A tryptophan on a β-strand of the ester cyclase from Verrucomicrobiaceae marked the site addressed by a 63-residue minibinder. Further aromatic and aliphatic side chains lay on the strands around it, with charged residues on both the strands and the adjoining loops. Every effect reported here rests on a computed assessment of a predicted structure, and neither structures nor outcomes were measured.

Target sequence: MSDSVLSPEEVGRLWFERMWDRREIHLIRELLHENAVGHLEGGERVVGHDAFESFQEEFVEAIPDIRLKINKLLAGDTDVCIHWNATGTHSGAGFGCNATGCELCFQGVTWLRVENGKITEGWDFWNMDRLMRKMSGDAVGV

Starting binder sequence: MKFKSESSFKRALKRFLKRLEKGDEELKEEYKEASKFLKEGDEEETFEIFLEAVEELFKEEKQ

This is the structural model for those sequences.
């Protein structure tokens, strides 16, 4: 059977445009290697399918209408780097904060290592602290 | 690893990304410093520099 191994570019597009943006969460297990390591802003690590599903769930709980769009995607032979932006409303309680009703707009860069069509490691570069402060009710950048 | 200028940051970032791409395991401090710079700088300018470094790195791969 010809099994087309997804390129880094294809994996990156599915990850943001389908998994995150459209909630096709079955893609978590299809695109992540079972031992995949995600490096979050601040140094925390998310390892494996169950942990990442919980992480994604926290975001959607806090921002149920979150939309992500790719601003720019740069692919190498084994890696893909995605500049994305996210918008939504802080209307849920995820991350242990009460909903504030704030409209949110934030962006980041994610670097993904892709081997045999699966993500083995990922690195996030964005200001999560600023987002968390805004969701807790603190003034950000004022 | 501390960054003194935009040009210095881009060079350091490009070195970090090369090591990350090659699978080097001891990058925790470099990742932490890059993340800190993104938090403390002008966000749009910093992302632009990041993407330029990535673009240059990937161009080198394609020859």
């Amino acid at each position: 059977m010809s099994d087309s191994v997804l390129s880094p570019e294809e994996v990156g597009r599915l990850w943001f445009e389908r998994m995150w943006d459209r909630r096709e969460i079955h893609l978590i297990r299809e695109l992540l290697h079972e031992n995949a390591v995600g490096h979050l802003e601040g140094g925390e690590r998310v390892v494996g399918h169950d942990a990442f599903e919980s992480f994604q769930e926290e975001f959607v709980e806090a921002i149920p209408d979150i939309r992500l769009k790719i601003n720019k995607l740069l692919a190498g032979d084994t890696d893909v780097c995605i500049h994305w932006n996210a918008t939504g409303t802080h209307s849920g309680a995820g991350f242990g904060c009460n909903a504030t009703g704030c409209e949110l707009c934030f962006q980041g860069v994610t670097w993904l290592r892709v081997e045999n069509g699966k993500i083995t490691e990922g690195w996030d570069f964005w200001n999560m602290d600023r987002l968390m402060r805004k969701m807790s009710g603190d003034a950000v950048g004022v | 690893m501390k960054f003194k200028s935009e040009s210095s940051f881009k060079r350091a970032l490009k070195r970090f990304l090369k090591r990350l791409e090659k699978g080097d395991e001891e990058l925790k401090e470099e990742y932490k410093e890059a993340s800190k710079f993104l938090k403390e700088g002008d966000e749009e300018e910093t992302f632009e520099i990041f993407l330029e470094a990535v673009e240059e790195l990937f161009k080198e791969e394609k020859q």

Binder helix 1 lay against that tryptophan, W111, helix 2 crossed target F125, and helix 3 ran from target Q107 past V109 and C81 to L74. Each variant was made from the template, the best design up to that point.

The first variant carried Y31L in helix 2. The tyrosine had hydrogen-bonded to the backbone of target H39, L40 and D124 while resting against H39, L40, W123 and F125. Versus the template, Y31L was predicted to bind worse. Leucine made no lasting contact, and binder K39 lost its packing against target E41 and N127. A shorter side chain without a hydroxyl probably could neither fill the space nor satisfy those backbone groups.

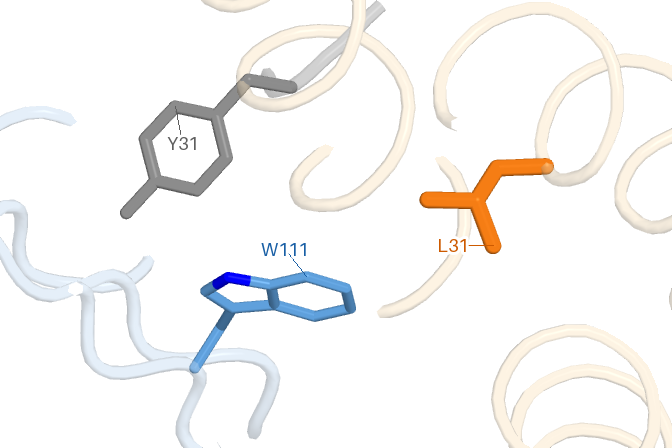
Y31L near target W111, with the old binder laid onto the new pose, the old side chain gray, the new one orange and the target blue. In every panel, a dashed line is a polar contact in that particular model; the text follows the consensus of the predictions, so the two can differ.

The next variant paired L17V in helix 1 with E44D in helix 3, where leucine had touched target W111 and glutamate had hydrogen-bonded to target Q107. The resulting binder was modelled as about as tight as the template and was not adopted. Both shorter residues kept those contacts, suggesting some latitude in length.

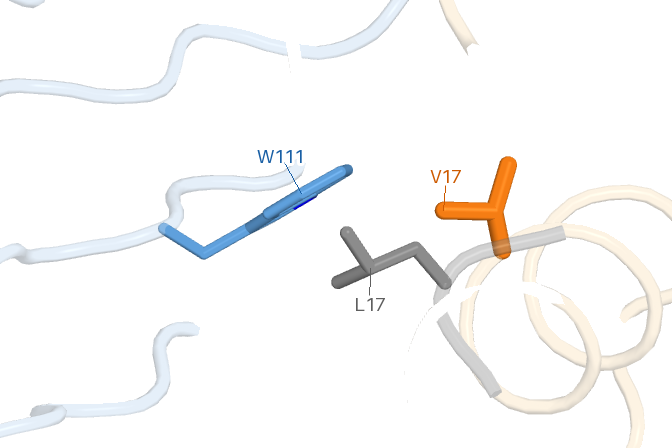
L17V beside target W111.

K39L replaced a helix 2 lysine that formed salt bridges with target E41 and D129 and lay against N127. The mutation was expected to weaken binding. Leucine retained only the N127 contact, and the likely cost was the loss of a positive charge facing two acidic loop residues.

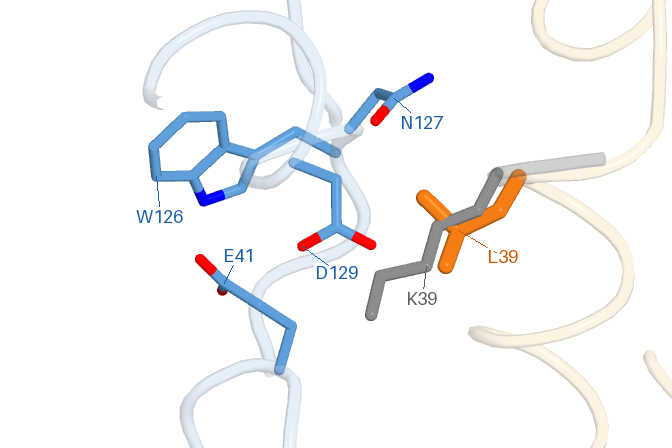
K39L with target E41, W126, N127 and D129.

Y31F, F47Y, F50L and F58D changed four aromatic residues together. Y31 had bonded to the target backbone, while in helix 3, F47 had covered target H83 and Q107 through V109, F50 had met V109 and F125, and F58 had lain against the L74 region and W111. The computed effect on binding was strongly negative. The binder could not be placed reliably, so no new contacts could be read. Removing the tyrosine hydroxyl and putting aspartate on a largely nonpolar patch were plausible causes, though neither was isolated.

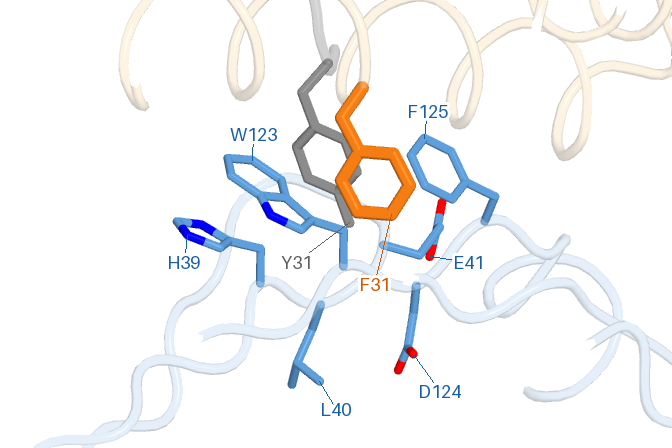
Y31F, laid onto the earlier pose, with target H39, L40, E41, W123, D124 and F125.

E43M exchanged a helix 3 glutamate that rested on target Q107 and formed a salt bridge with R130. The variant showed reduced predicted binding to the target. Methionine found no stable partner, and binder E44 lost its hydrogen bond to target Q107. This polar edge of the site appeared to suit a carboxylate better than a neutral chain.

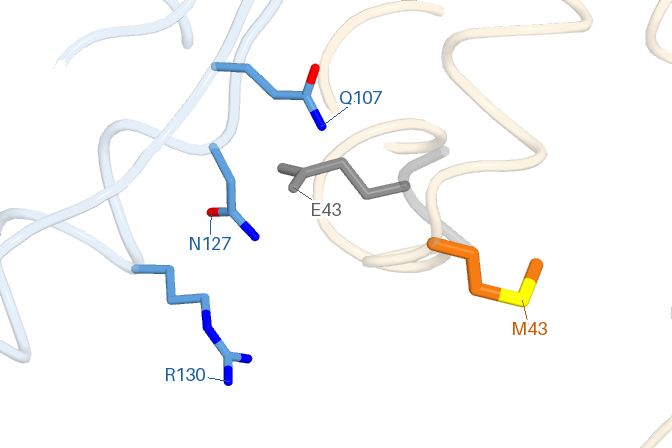
E43M with target Q107, N127 and R130.

E44K and E61Y removed two other helix 3 glutamates, the first hydrogen-bonded to target Q107 and the second close to the like charge of target D77. Compared with the template, the pair was predicted to bind worse. Neither new residue engaged the target consistently. Losing the Q107 bond may have outweighed any relief of repulsion, but the two effects were not separated.

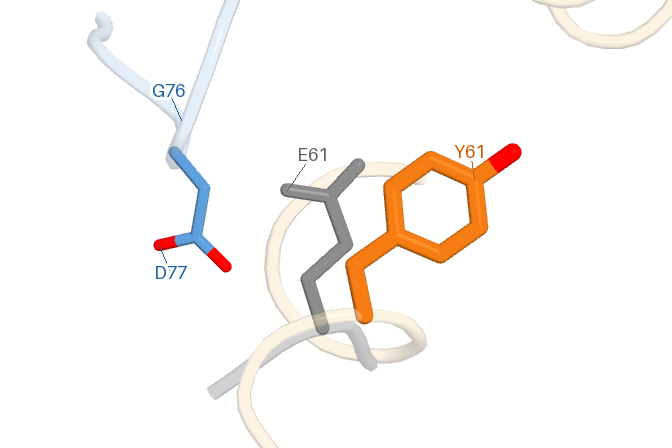
E61Y with target G76 and D77.

E21I was evaluated together with F47I. In helix 1, E21 had lain on target W111 close to acidic D79, and F47 had covered target H83 and Q107 through V109. The result was a tighter predicted binder, which became the template. I21 kept the W111 contact and a backbone hydrogen bond to target R113, I47 gave up only target G108, and binder E43 gained a hydrogen bond to Q107. Removing a negative charge beside D79 plausibly helped, although either mutation could have contributed.

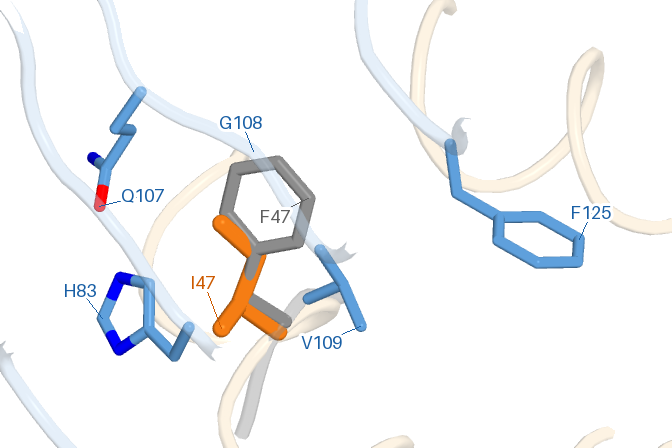
F47I with target H83, Q107, G108, V109 and F125.

F16Y, S35G, E44D and L51F spanned all three helices. F16 had contacted target F125, S35 had grazed target E41, D124 and F125, E44 had bonded to Q107, and L51 had met K72, L74 and H83. The set was expected to weaken binding greatly. F51 spread over more of the target strands and D44 kept its bond, but Y16 lost contact, G35 only brushed E41, and binder Y31 lost its bonds to the backbone of target L40 and E41. The bulkier F51 may have displaced the binder, or glycine may have loosened helix 2.

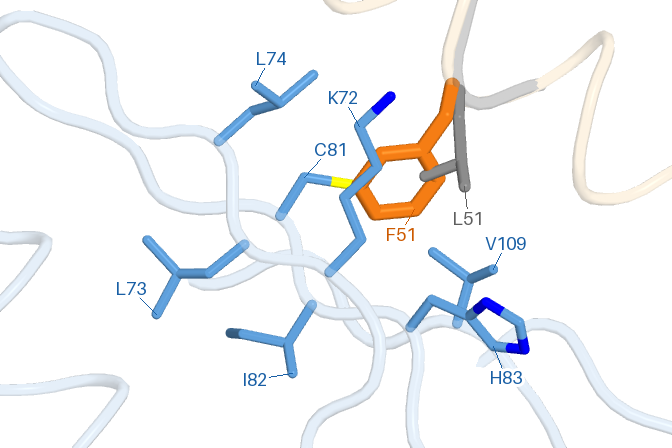
L51F with target K72, L74, C81, H83 and V109.

F37L altered a helix 2 residue that had no persistent contact with the target. Its predicted effect on binding was positive, and it was carried forward. Leucine likewise stayed off the target, while binder I21 lost its backbone bond to target R113 and binder A34 its contact with F125. The contacts did not explain the gain; a change in the binder's internal packing was one possibility.

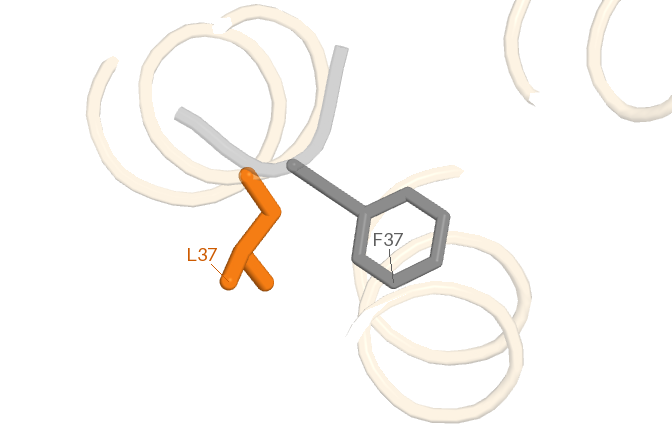
F37L, with no target residue close enough to be drawn.

L20S, L38M, V54A and F58L each replaced a hydrophobic interface residue. On the target, L20 had rested against W111, R113 and W123, L38 against F125, V54 against L74, C81 and W111, and F58 against L74 through G76 and W111. The variant showed improved computed binding and became the template. S20 kept the backbone bond that leucine had made to target R113 and added hydrogen bonds to D79, W111 and R113. M38 stayed on F125, A54 touched only C81, and L58 retained L74, A75 and W111. Binder F16 also reached W111, and the backbone of binder D24 bonded to R113. Smaller side chains may have let the binder settle around the tryptophan while serine satisfied its polar surroundings, but no single mutation could be credited.

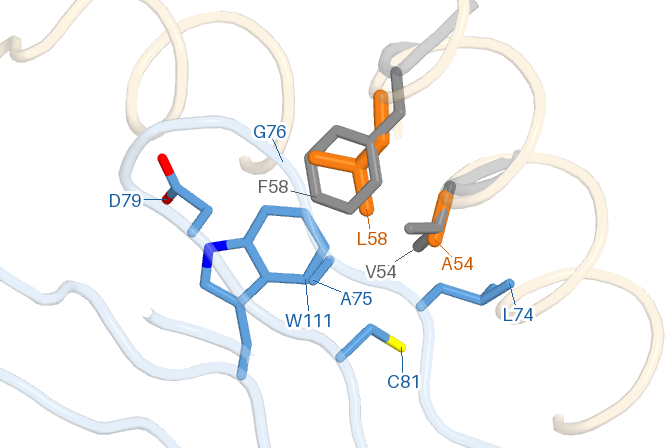
F58L and V54A with target L74, A75, G76, D79, C81 and W111.

K39R changed the lysine that now lay against target E41 and N127 and formed a salt bridge with E41. Versus the template, it was predicted to bind about equally well, and lysine was retained. Arginine reproduced these contacts, which, together with K39L, suggested that charge mattered more here than shape.

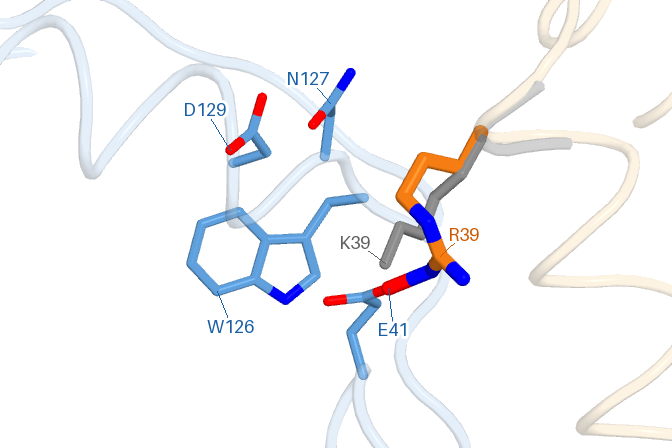
K39R with target E41, W126, N127 and D129.

S20L, I21E and A54V restored three starting residues and were combined with I47L. S20 had bonded to target D79, W111 and R113, I21 had touched W111, A54 had touched C81, and I47 had met H83, Q107 and V109. The resulting binder was modelled as far looser than the template. L20 and V54 regained their broader packing, but the serine's side-chain bonds disappeared, E21 held no contact and L47 lost V109. Disruption around W111 was a likely cause, although I47L could have shared responsibility.

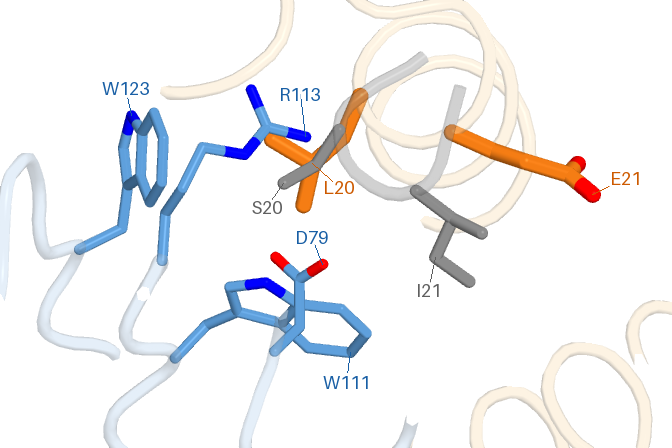
S20L and I21E with target D79, W111, R113 and W123.

I21V, M38D, L51A and A54E altered residues that touched target W111, F125, H83 and C81, respectively. Together they were expected to weaken binding severely. No dependable bound arrangement emerged. The set directed two carboxylates at largely nonpolar surface, where shedding water would probably be costly, and also trimmed two hydrophobic side chains.

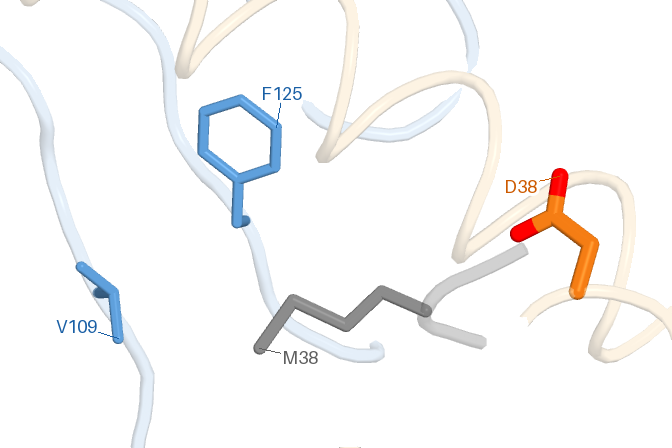
M38D, laid onto the earlier pose, with target V109 and F125.

K62S shortened a lysine at the end of helix 3 that hydrogen-bonded to the backbone of target A75. The modelled effect on binding was roughly neutral, and the template stood. Serine only grazed target D77, so the lysine's bond apparently contributed little.

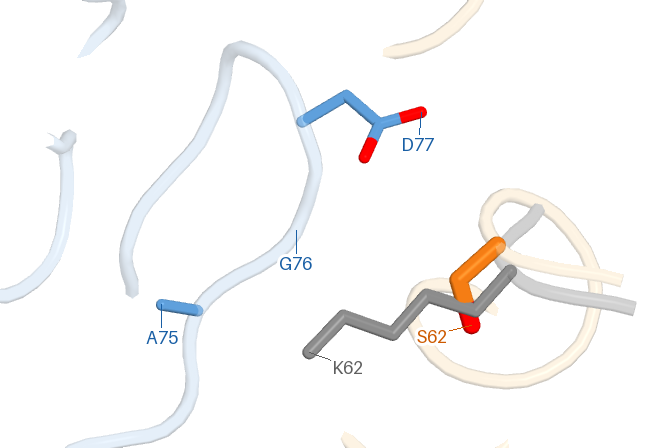
K62S with target A75, G76 and D77.

D24E lengthened a residue in the loop after helix 1 whose backbone bonded to target R113. The variant showed essentially unchanged predicted binding and was not kept. Glutamate preserved the bond, as was reasonable for an interaction made by the main chain.

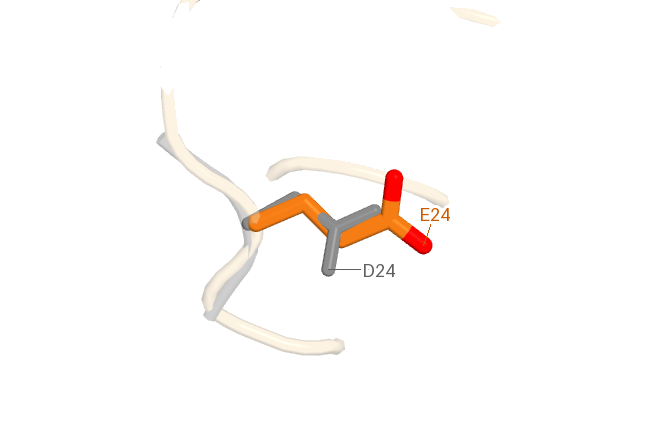
D24E, with no target residue near enough to be shown.

K28E reversed the charge of a helix 2 residue with no regular target partner. Against the template, it was computed to bind about equally well and was not carried forward. Glutamate came to rest on target H39 while binder Y31 lost its packing against target L40, an exchange that seemed to matter little.

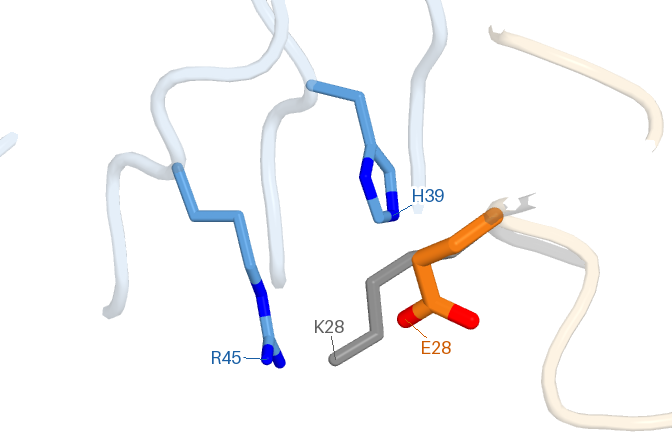
K28E with target H39 and R45.

L27F, K39A, F50M and E55F were evaluated as a group. Loop residue L27 had touched target W123, K39 had paired with target E41, F50 had covered C81, V109 and F125, and E55 had lain on L74. The product was a much looser predicted binder than the template. The binder shifted on the target, and S20 lost its bonds to D79 and W111. F27 left W123, A39 made only a backbone bond to target R130, M50 lost C81, and F55 scarcely reached L74. The missing positive charge probably contributed, as with K39L, but the shift could not be traced to one mutation.

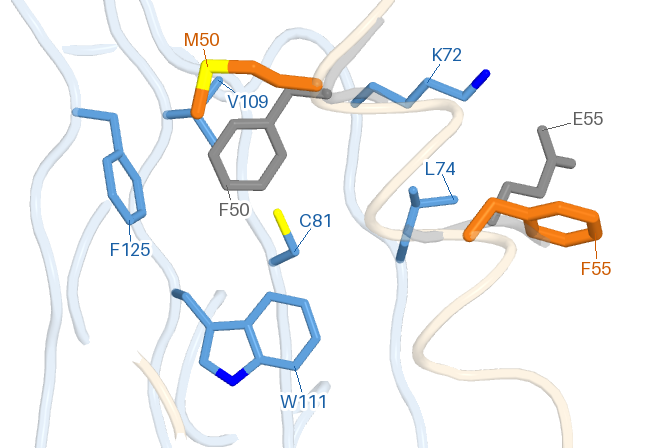
F50M and E55F with target K72, L74, C81, V109, W111 and F125.

L17I, D24W, L27M and E43P replaced residues that engaged target W111, R113, W123 and the Q107 and R130 edge, respectively. The combination was expected to weaken binding sharply. I17, M27 and P43 made no sustained contacts, W24 merely brushed target E121, and binder S20 again lost its bonds to D79 and W111. Proline removed the R130 salt bridge and may have disturbed helix 3, while the other mutations possibly unseated helix 1 and its loop.

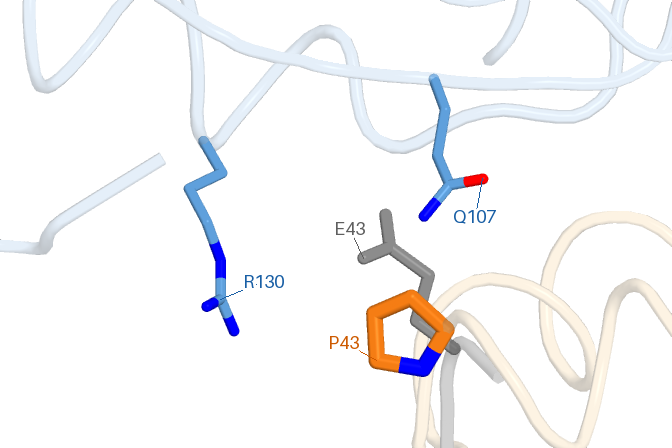
E43P with target Q107 and R130.

E25K in the loop and L57S in helix 3 changed residues that had no consistent contact with the target. Their predicted effect on binding was about neutral, and neither was adopted. The replacements also stayed clear of the target, which probably accounted for the tolerance, although binder Y31 and E55 shed some contacts.

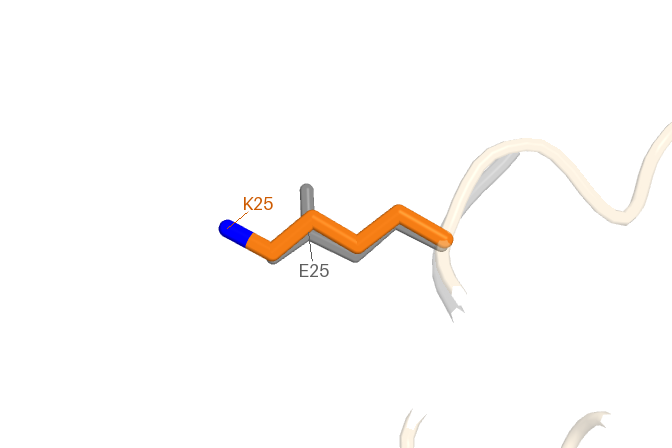
E25K, with no target residue within drawing range.

The best design carried L20S, E21I, F37L, L38M, F47I, V54A and F58L. It was predicted to bind far better than the starting binder, and its interface was modelled with confidence.

Final binder sequence: MKFKSESSFKRALKRFLKRSIKGDEELKEEYKEASKLMKEGDEEETIEIFLEAAEELLKEEKQ

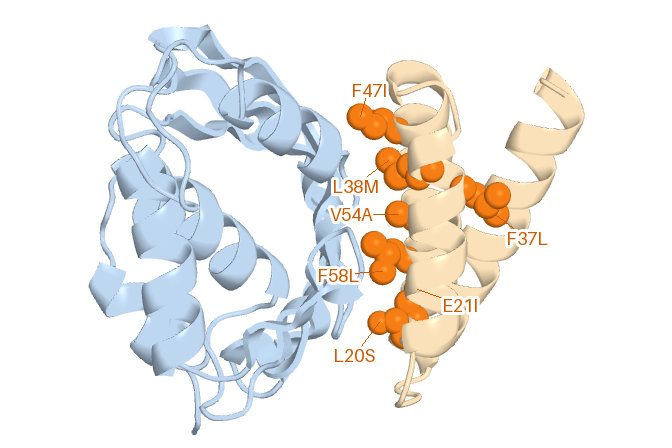
The final complex, with the target pale blue, the binder pale orange and the side chains that differ from the start as orange spheres.

Overall, the predictions favored a binder that covered the target's strands with nonpolar side chains and placed polar groups at specific points around them. F16, L17, I21 and L58 surrounded target W111, L27 met W123, and M38, I47, F50, L51 and A54 covered the surface from F125 to C81 and H83. Most of these were varied only in groups, but moderate size generally sufficed. The best-supported polar preferences were tyrosine at binder position 31 for the target backbone near H39 and D124, lysine or arginine at 39 for target E41, and glutamate at 43 for target R130. Serine at 20, bonding to target D79, W111 and R113, was favored as part of a combination, and leucine at 37 was favored without touching the target. The predictions argued against replacing Y31 or either salt-bridging residue with a nonpolar one and, less directly, against acidic residues at binder positions 21, 38, 54 and 58.